# Editing a minibinder against an AMMECR1 domain protein

We began with a 64-residue minibinder, three helices and a short tail, that rested against an AMMECR1 domain-containing protein from Spirochaetota.

The starting design was: GNEDERELKKFMEGFDPKNLEDVAKYYRMPIYMIENAESEEERRRYYRLIYRYEKKFFGGPLLQ

The target was: MDRMVHKQLLSLAREAIAGTLTHNPTPLCERLKAENSLPFSLEMGCFVTLKTDKGDLRGCIGNLWGRGPLYQEIPALARQSAFSDPRFHPVTEEELPHLIIEISLLSSMRSIENWSDIRLGIDGVLLTHGYHRAVFLPQVAVEQGWDLPTMLSHLSMKAGLYPQAYLDAACSFEVFQAEVFGEDQL

Predicted structure:
Amino acid sequence: MDRMVHKQLLSLAREAIAGTLTHNPTPLCERLKAENSLPFSLEMGCFVTLKTDKGDLRGCIGNLWGRGPLYQEIPALARQSAFSDPRFHPVTEEELPHLIIEISLLSSMRSIENWSDIRLGIDGVLLTHGYHRAVFLPQVAVEQGWDLPTMLSHLSMKAGLYPQAYLDAACSFEVFQAEVFGEDQL
Amino acid sequence: GNEDERELKKFMEGFDPKNLEDVAKYYRMPIYMIENAESEEERRRYYRLIYRYEKKFFGGPLLQ
């Protein structure tokens, strides 16, 4: 998506949080909903991440698959990240100017046959083995300094399996990519 | 309760992120605690405690 779309999506998220804290309307959301046009009408997985001005995580809520159009989902996830992330107390009005908003938009999942084809730092990975499932976003392995077997061992354990379970022929893998943009980058 | 929280703290005192048995237990223990929390306030307290350990040992969340 182009930079104007990124700016509008970030503005959607910010007006949702600010509007809740200050009891103000959300006119950008209302306009985009009335227009109901691409790309804001797209349904796709997305995450809204809040960071402090020091770069620390302050909240992060998202979905792997689209549940509705972006003009609806981005405001909803922004409010959840700010006020309903159980890891953090609700964001306060005093914090608002010090928040940095980041959005991750997820591509569709694509099946792959061989886990050796997973590209670290590029692919997010969903492992499935029967009813056991777990996901890592693309940045996780790079942030941890993991090689591919190490990441897949962690993913297997996150799914509730033993570390080498990713070698089992019954495991299946799906990959996706993330388009990440934040207020500090525009 | 308090006993679950004490057990997590004791486990994490010896935690080695390079030890696969420790890592496997880490992926399971927080889920157990959250599912058995006695109140919403206790459940949110467990989420915050667990995140502090994730940040300490992994630099950020892995259980997302």

Every structure and binding effect here came from computation, not measurement.

On the binder's second helix, Leu20, Val23, Ala24 and Tyr27 covered a target patch formed by His154, Met157, Lys158 and Pro163. The third helix lay along the target loop from Pro86 to Phe88 and also reached Asp56, Leu57 and Gln144. The tail met target Leu57, Trp146 and Lys158.

Each variant was built on the best design so far, which I'll call the reference, and was compared with it.

## G14N

For the G14N variant, the interface was predicted to bind about as well as before. Neither glycine nor asparagine at this first-helix position made lasting contact with the target, and the starting design remained the reference.

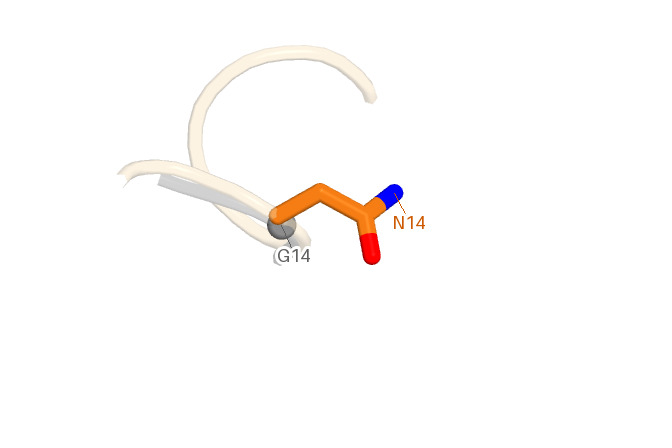
G14N is shown with the old residue in gray and the new in orange; target residues, otherwise blue, are too distant to appear. Here and below, any dashes link polar atoms that lie close in one sampled model; the description keeps to bonds found in a majority of the models.

## Y27Q+Y51M

The Y27Q+Y51M variant was predicted to lose much of its affinity. Binder Tyr27 had hydrogen-bonded to target His154 and lain against His154, Met157 and Lys158. On the third helix, Tyr51 had nestled among target Leu57, Arg87 and Phe88. With flexible chains replacing both rings, the binder could not be placed reliably. The pair was dropped without revealing each edit's share of the loss.

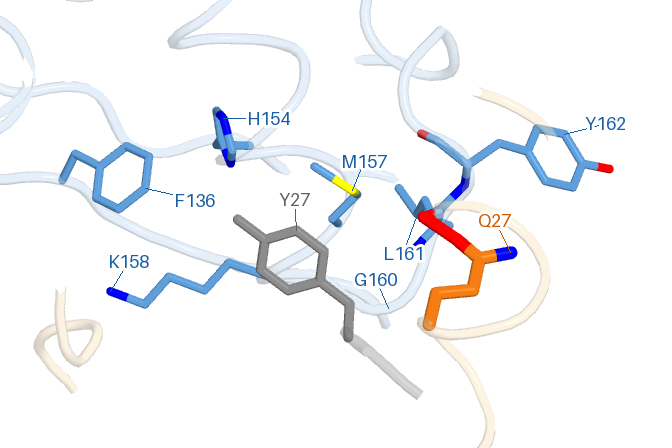
Y27Q is shown with target residues including His154, Met157 and Lys158.

## D4L+L63F

With D4L+L63F, the computed affinity stayed about where it was. Position 4, on the first helix, had no stable contact either way. In the tail, Leu63 had grazed target Lys158, and phenylalanine grazed Arg87 as well. Binder Leu62 lost its packing on Trp146, and Gln64 its hydrogen bond to Lys158, at no evident net cost. Neither edit was kept.

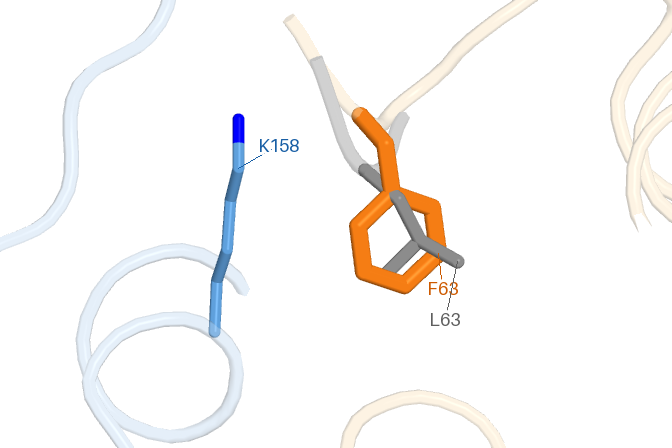
L63F is shown beside target Lys158.

## L62M

For the L62M variant, the modelled interface bound worse. In the tail, Leu62 had rested on target Trp146 and made a backbone hydrogen bond to Lys158. Methionine kept both and also reached Phe136 and Val140, but binder Tyr27 stopped packing against His154. Perhaps the longer, more flexible chain disturbed the neighboring fit, so that touching more of the target did not help. Leucine stayed.

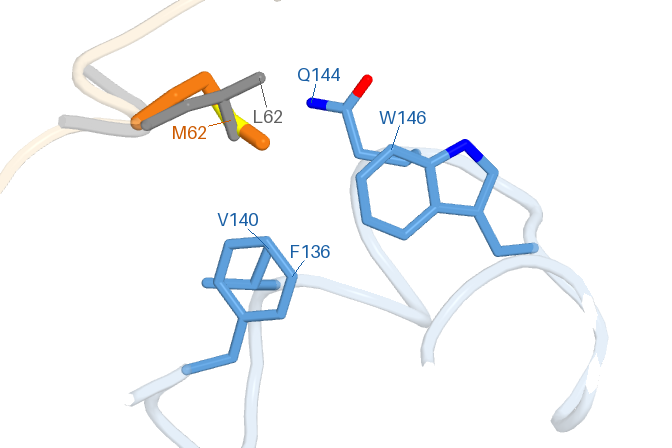
L62M is shown with target Phe136, Val140, Gln144 and Trp146.

## Y27E

The Y27E variant was expected to lose a great deal of affinity, and was discarded. No dependable binding arrangement emerged. Glutamate might seem a natural partner for target Lys158, but it lacks the ring that had spanned His154, Met157 and Lys158. That broad packing probably mattered more than a possible charge pair.

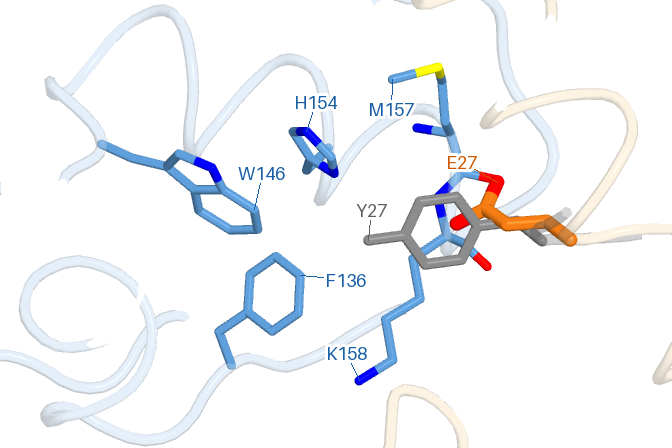
Y27E is overlaid on the earlier pose, near target residues including His154, Met157 and Lys158.

## Y51L

With Y51L, the predicted affinity fell sharply, and the binder's placement became uncertain. Leucine is hydrophobic, but apparently could not replace the longer, flat tyrosine against target Leu57, Arg87 and Phe88. Aromatic rings often pair well with arginine and with other rings. Tyr51 was retained.

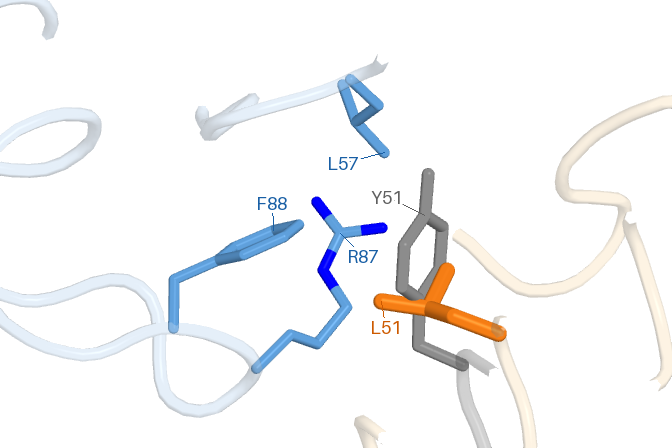
Y51L is shown with target Leu57, Arg87 and Phe88.

## P30A

For the P30A variant, the interface was predicted to bind far better. Neither residue made steady contact with the target, although binder Phe58 gained packing against target His154. Proline lacks the backbone NH that a helix uses for hydrogen bonding, so alanine may have steadied the second helix, one turn from Tyr27. This variant became the reference.

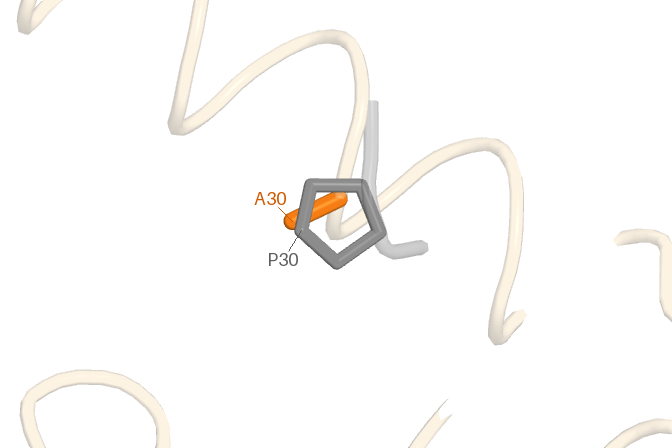
P30A is shown with no target residue close enough to draw.

## F58I

The F58I variant lost much of its computed affinity and was set aside. At the end of the third helix, Phe58 had lain against target Gln144 and His154, with a backbone hydrogen bond to Gln144. Isoleucine gave no trustworthy pose, plausibly because its shorter, branched chain could not bridge those residues.

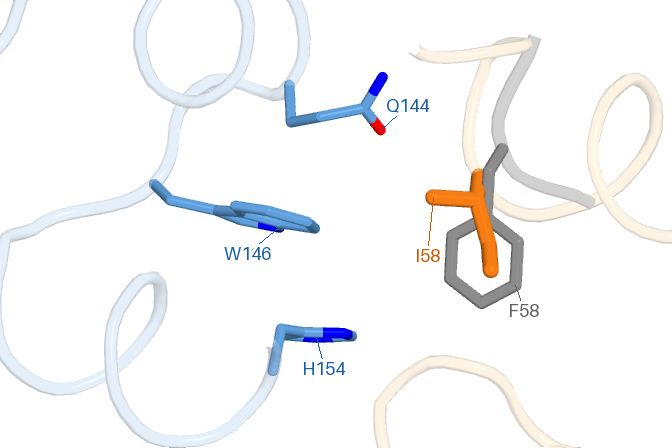
F58I is shown with target Gln144, Trp146 and His154.

## F58M+L62K

With F58M+L62K, the modelled affinity fell steeply, and no clear binding mode remained. The edits removed the ring lying on target Gln144 and His154 and put a charge where leucine had met Trp146. Either could have been responsible, and neither was carried forward.

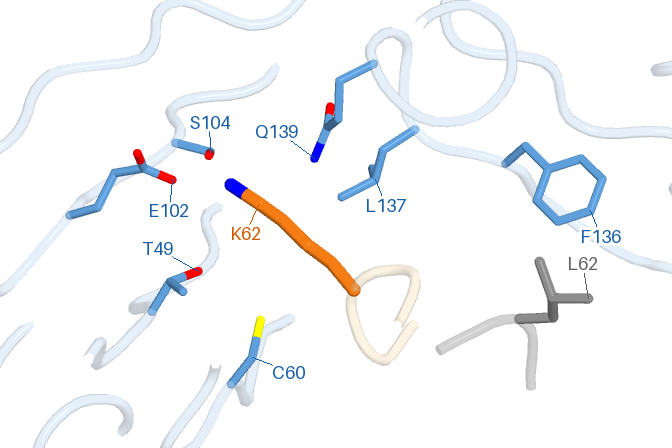
L62K is overlaid on the earlier pose, near target residues including Cys60, Glu102 and Phe136.

## F58D+Q64E

For the F58D+Q64E variant, predicted binding was far worse, with no reliable placement. Small, charged aspartate was probably a poor substitute for the Phe58 ring. At the tail's tip, Gln64 had hydrogen-bonded to the backbone of target Cys60 in the reference, and a glutamate side chain cannot normally donate such a bond. The effects could not be separated, and both edits were dropped.

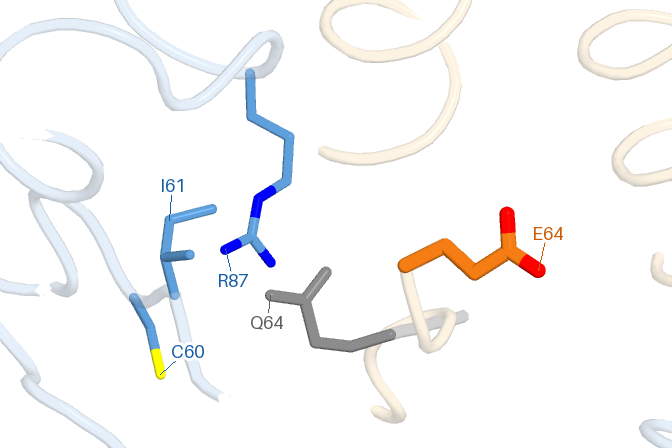
Q64E is overlaid on the earlier pose, near target Cys60, Ile61 and Arg87.

## K55Y

The K55Y variant was predicted to lose affinity heavily. Lys55, on the third helix, had formed a salt bridge with target Asp56, which tyrosine only brushed. Binder Phe58 also lost its packing against Gln144. The cause may have been the missing charge, the added bulk or both, and lysine stayed.

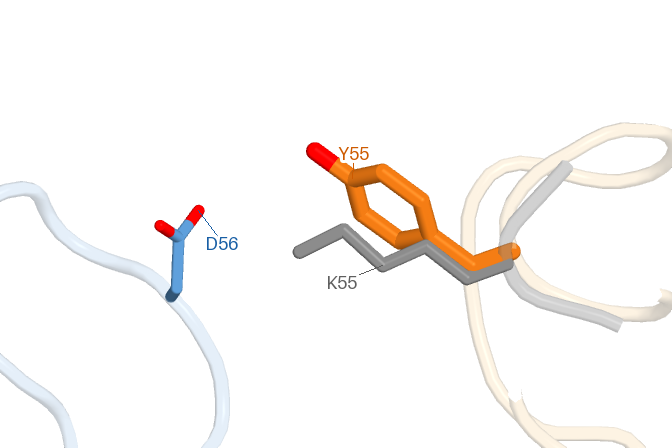
K55Y is shown beside target Asp56.

## A24W+Y27R

With A24W+Y27R, the computed affinity fell a long way. Ala24 had touched only target Met157, whereas tryptophan also covered Gly160 through Pro163, and binder Leu20 picked up His154. Arg27 still lay on Met157 and Lys158 but lost tyrosine's hold on His154. Binder Phe58 also left His154, and Leu62 let go of Trp146 and Lys158. The new surface apparently could not repay those losses, and the pair was rejected.

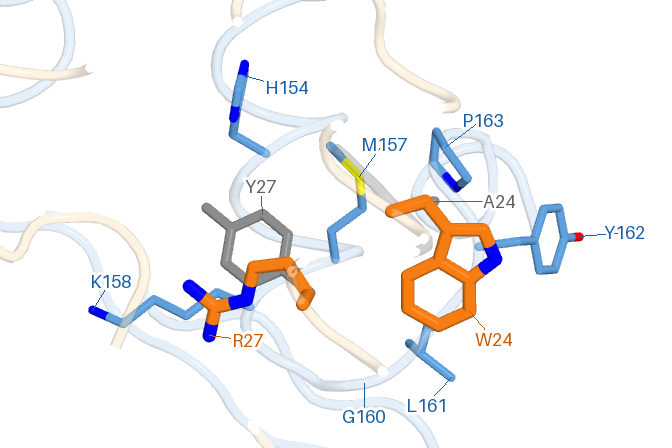
A24W+Y27R is shown with target residues including His154, Met157, Lys158 and Pro163.

## Y26W+A37P

For the Y26W+A37P variant, the modelled interface bound better. Neither position 26, on the second helix, nor position 37, in the following loop, held a steady target contact before or after. Elsewhere, binder Ile31 gained packing on Lys158 and Leu62 on Gln144, while the Lys55 salt bridge to Asp56 disappeared. The edits may have adjusted how the helices sat, though neither could be credited alone. Both entered the new reference.

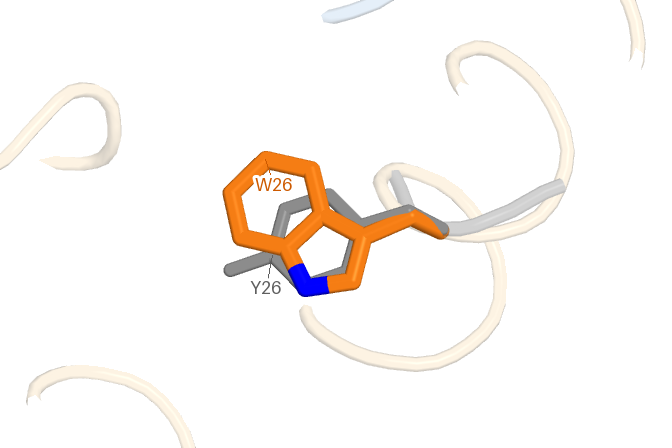
Y26W is shown with no target residue near enough to appear.

## V23F+I31V

The V23F+I31V variant was expected to lose much of its affinity. On the second helix, Phe23 added target His154 to valine's contact with Met157, while the shorter Val31 lost Lys158. Binder Leu20 gained Ser153 and His154, but Tyr27 gave up His154 and Met157 and hydrogen-bonded to the Lys158 backbone instead. The new ring may have crowded Tyr27, although trimming Ile31 could also have hurt. Neither edit was kept.

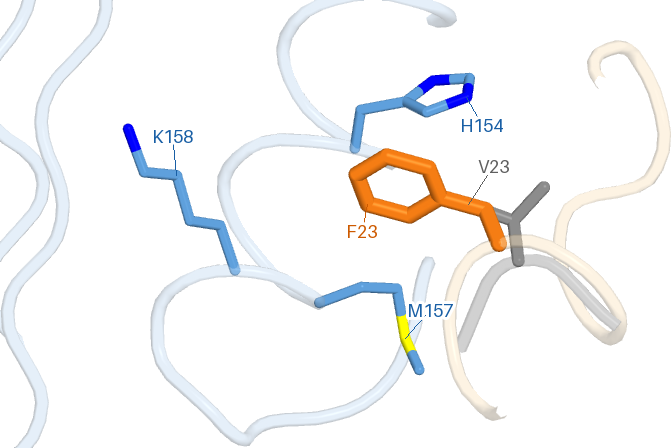
V23F is shown with target His154, Met157 and Lys158.

## L63F

With L63F alone, the predicted affinity hardly moved. Phenylalanine settled against target Lys158, which leucine had only skimmed, and binder Leu20 gained Met157. The extra contact brought no clear benefit, so the reference stood.

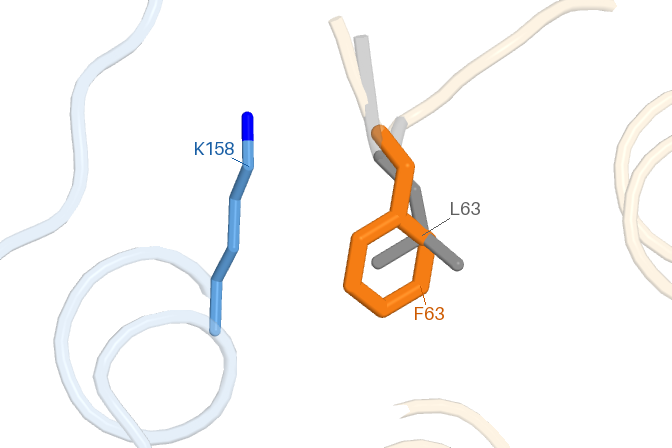
L63F is shown next to target Lys158.

## G1N

For the G1N variant, computed binding was essentially unchanged. The binder's first residue had no lasting target contact in either form. At the opposite end, Gln64 gained packing on target Cys60 and a hydrogen bond to its backbone, for no obvious reason. The edit was not adopted.

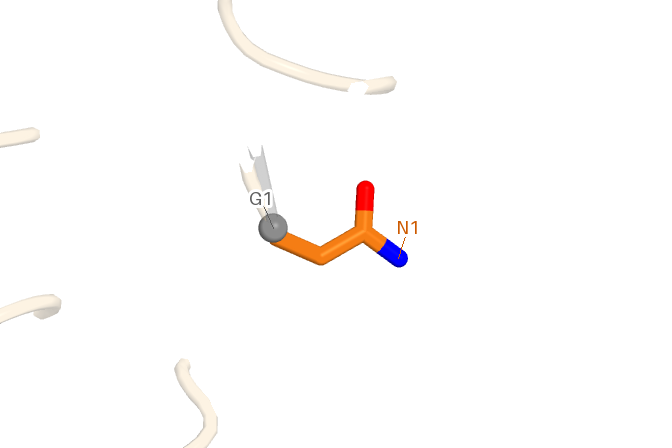
G1N is shown with no target residue lying close enough to be drawn.

## What this target wants from a binder

The best design carried P30A+Y26W+A37P and was predicted to bind far better than the start, with a confidently modelled interface.

Its sequence was: GNEDERELKKFMEGFDPKNLEDVAKWYRMAIYMIENPESEEERRRYYRLIYRYEKKFFGGPLLQ

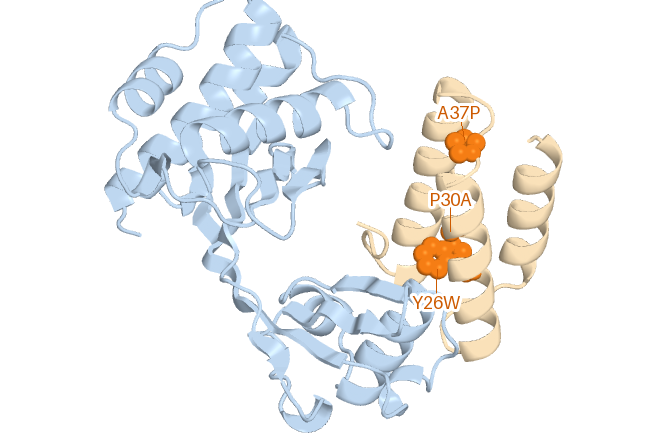
The final complex is shown with the target in pale blue, the binder in pale orange and the side chains changed from the start as orange spheres.

The predictions favored aromatic anchors on the binder: Tyr27 against target His154, Met157 and Lys158, hydrogen-bonded to the histidine; Tyr51 against Leu57, Arg87 and Phe88; and Phe58 beside His154 and Gln144. Around them, they preferred leucine to methionine at binder position 62 and lysine to tyrosine at 55, even though the final design lacked that salt bridge. Paired edits suggested, less firmly, keeping positions 23 and 24 small and isoleucine at 31.

They disfavored swapping the anchor rings for aliphatic or charged side chains, and adding contacts at the expense of existing ones. The predicted gains came from positions that did not steadily touch the target, most clearly from removing a proline within a helix, which likely helped the binder present the anchors it already had.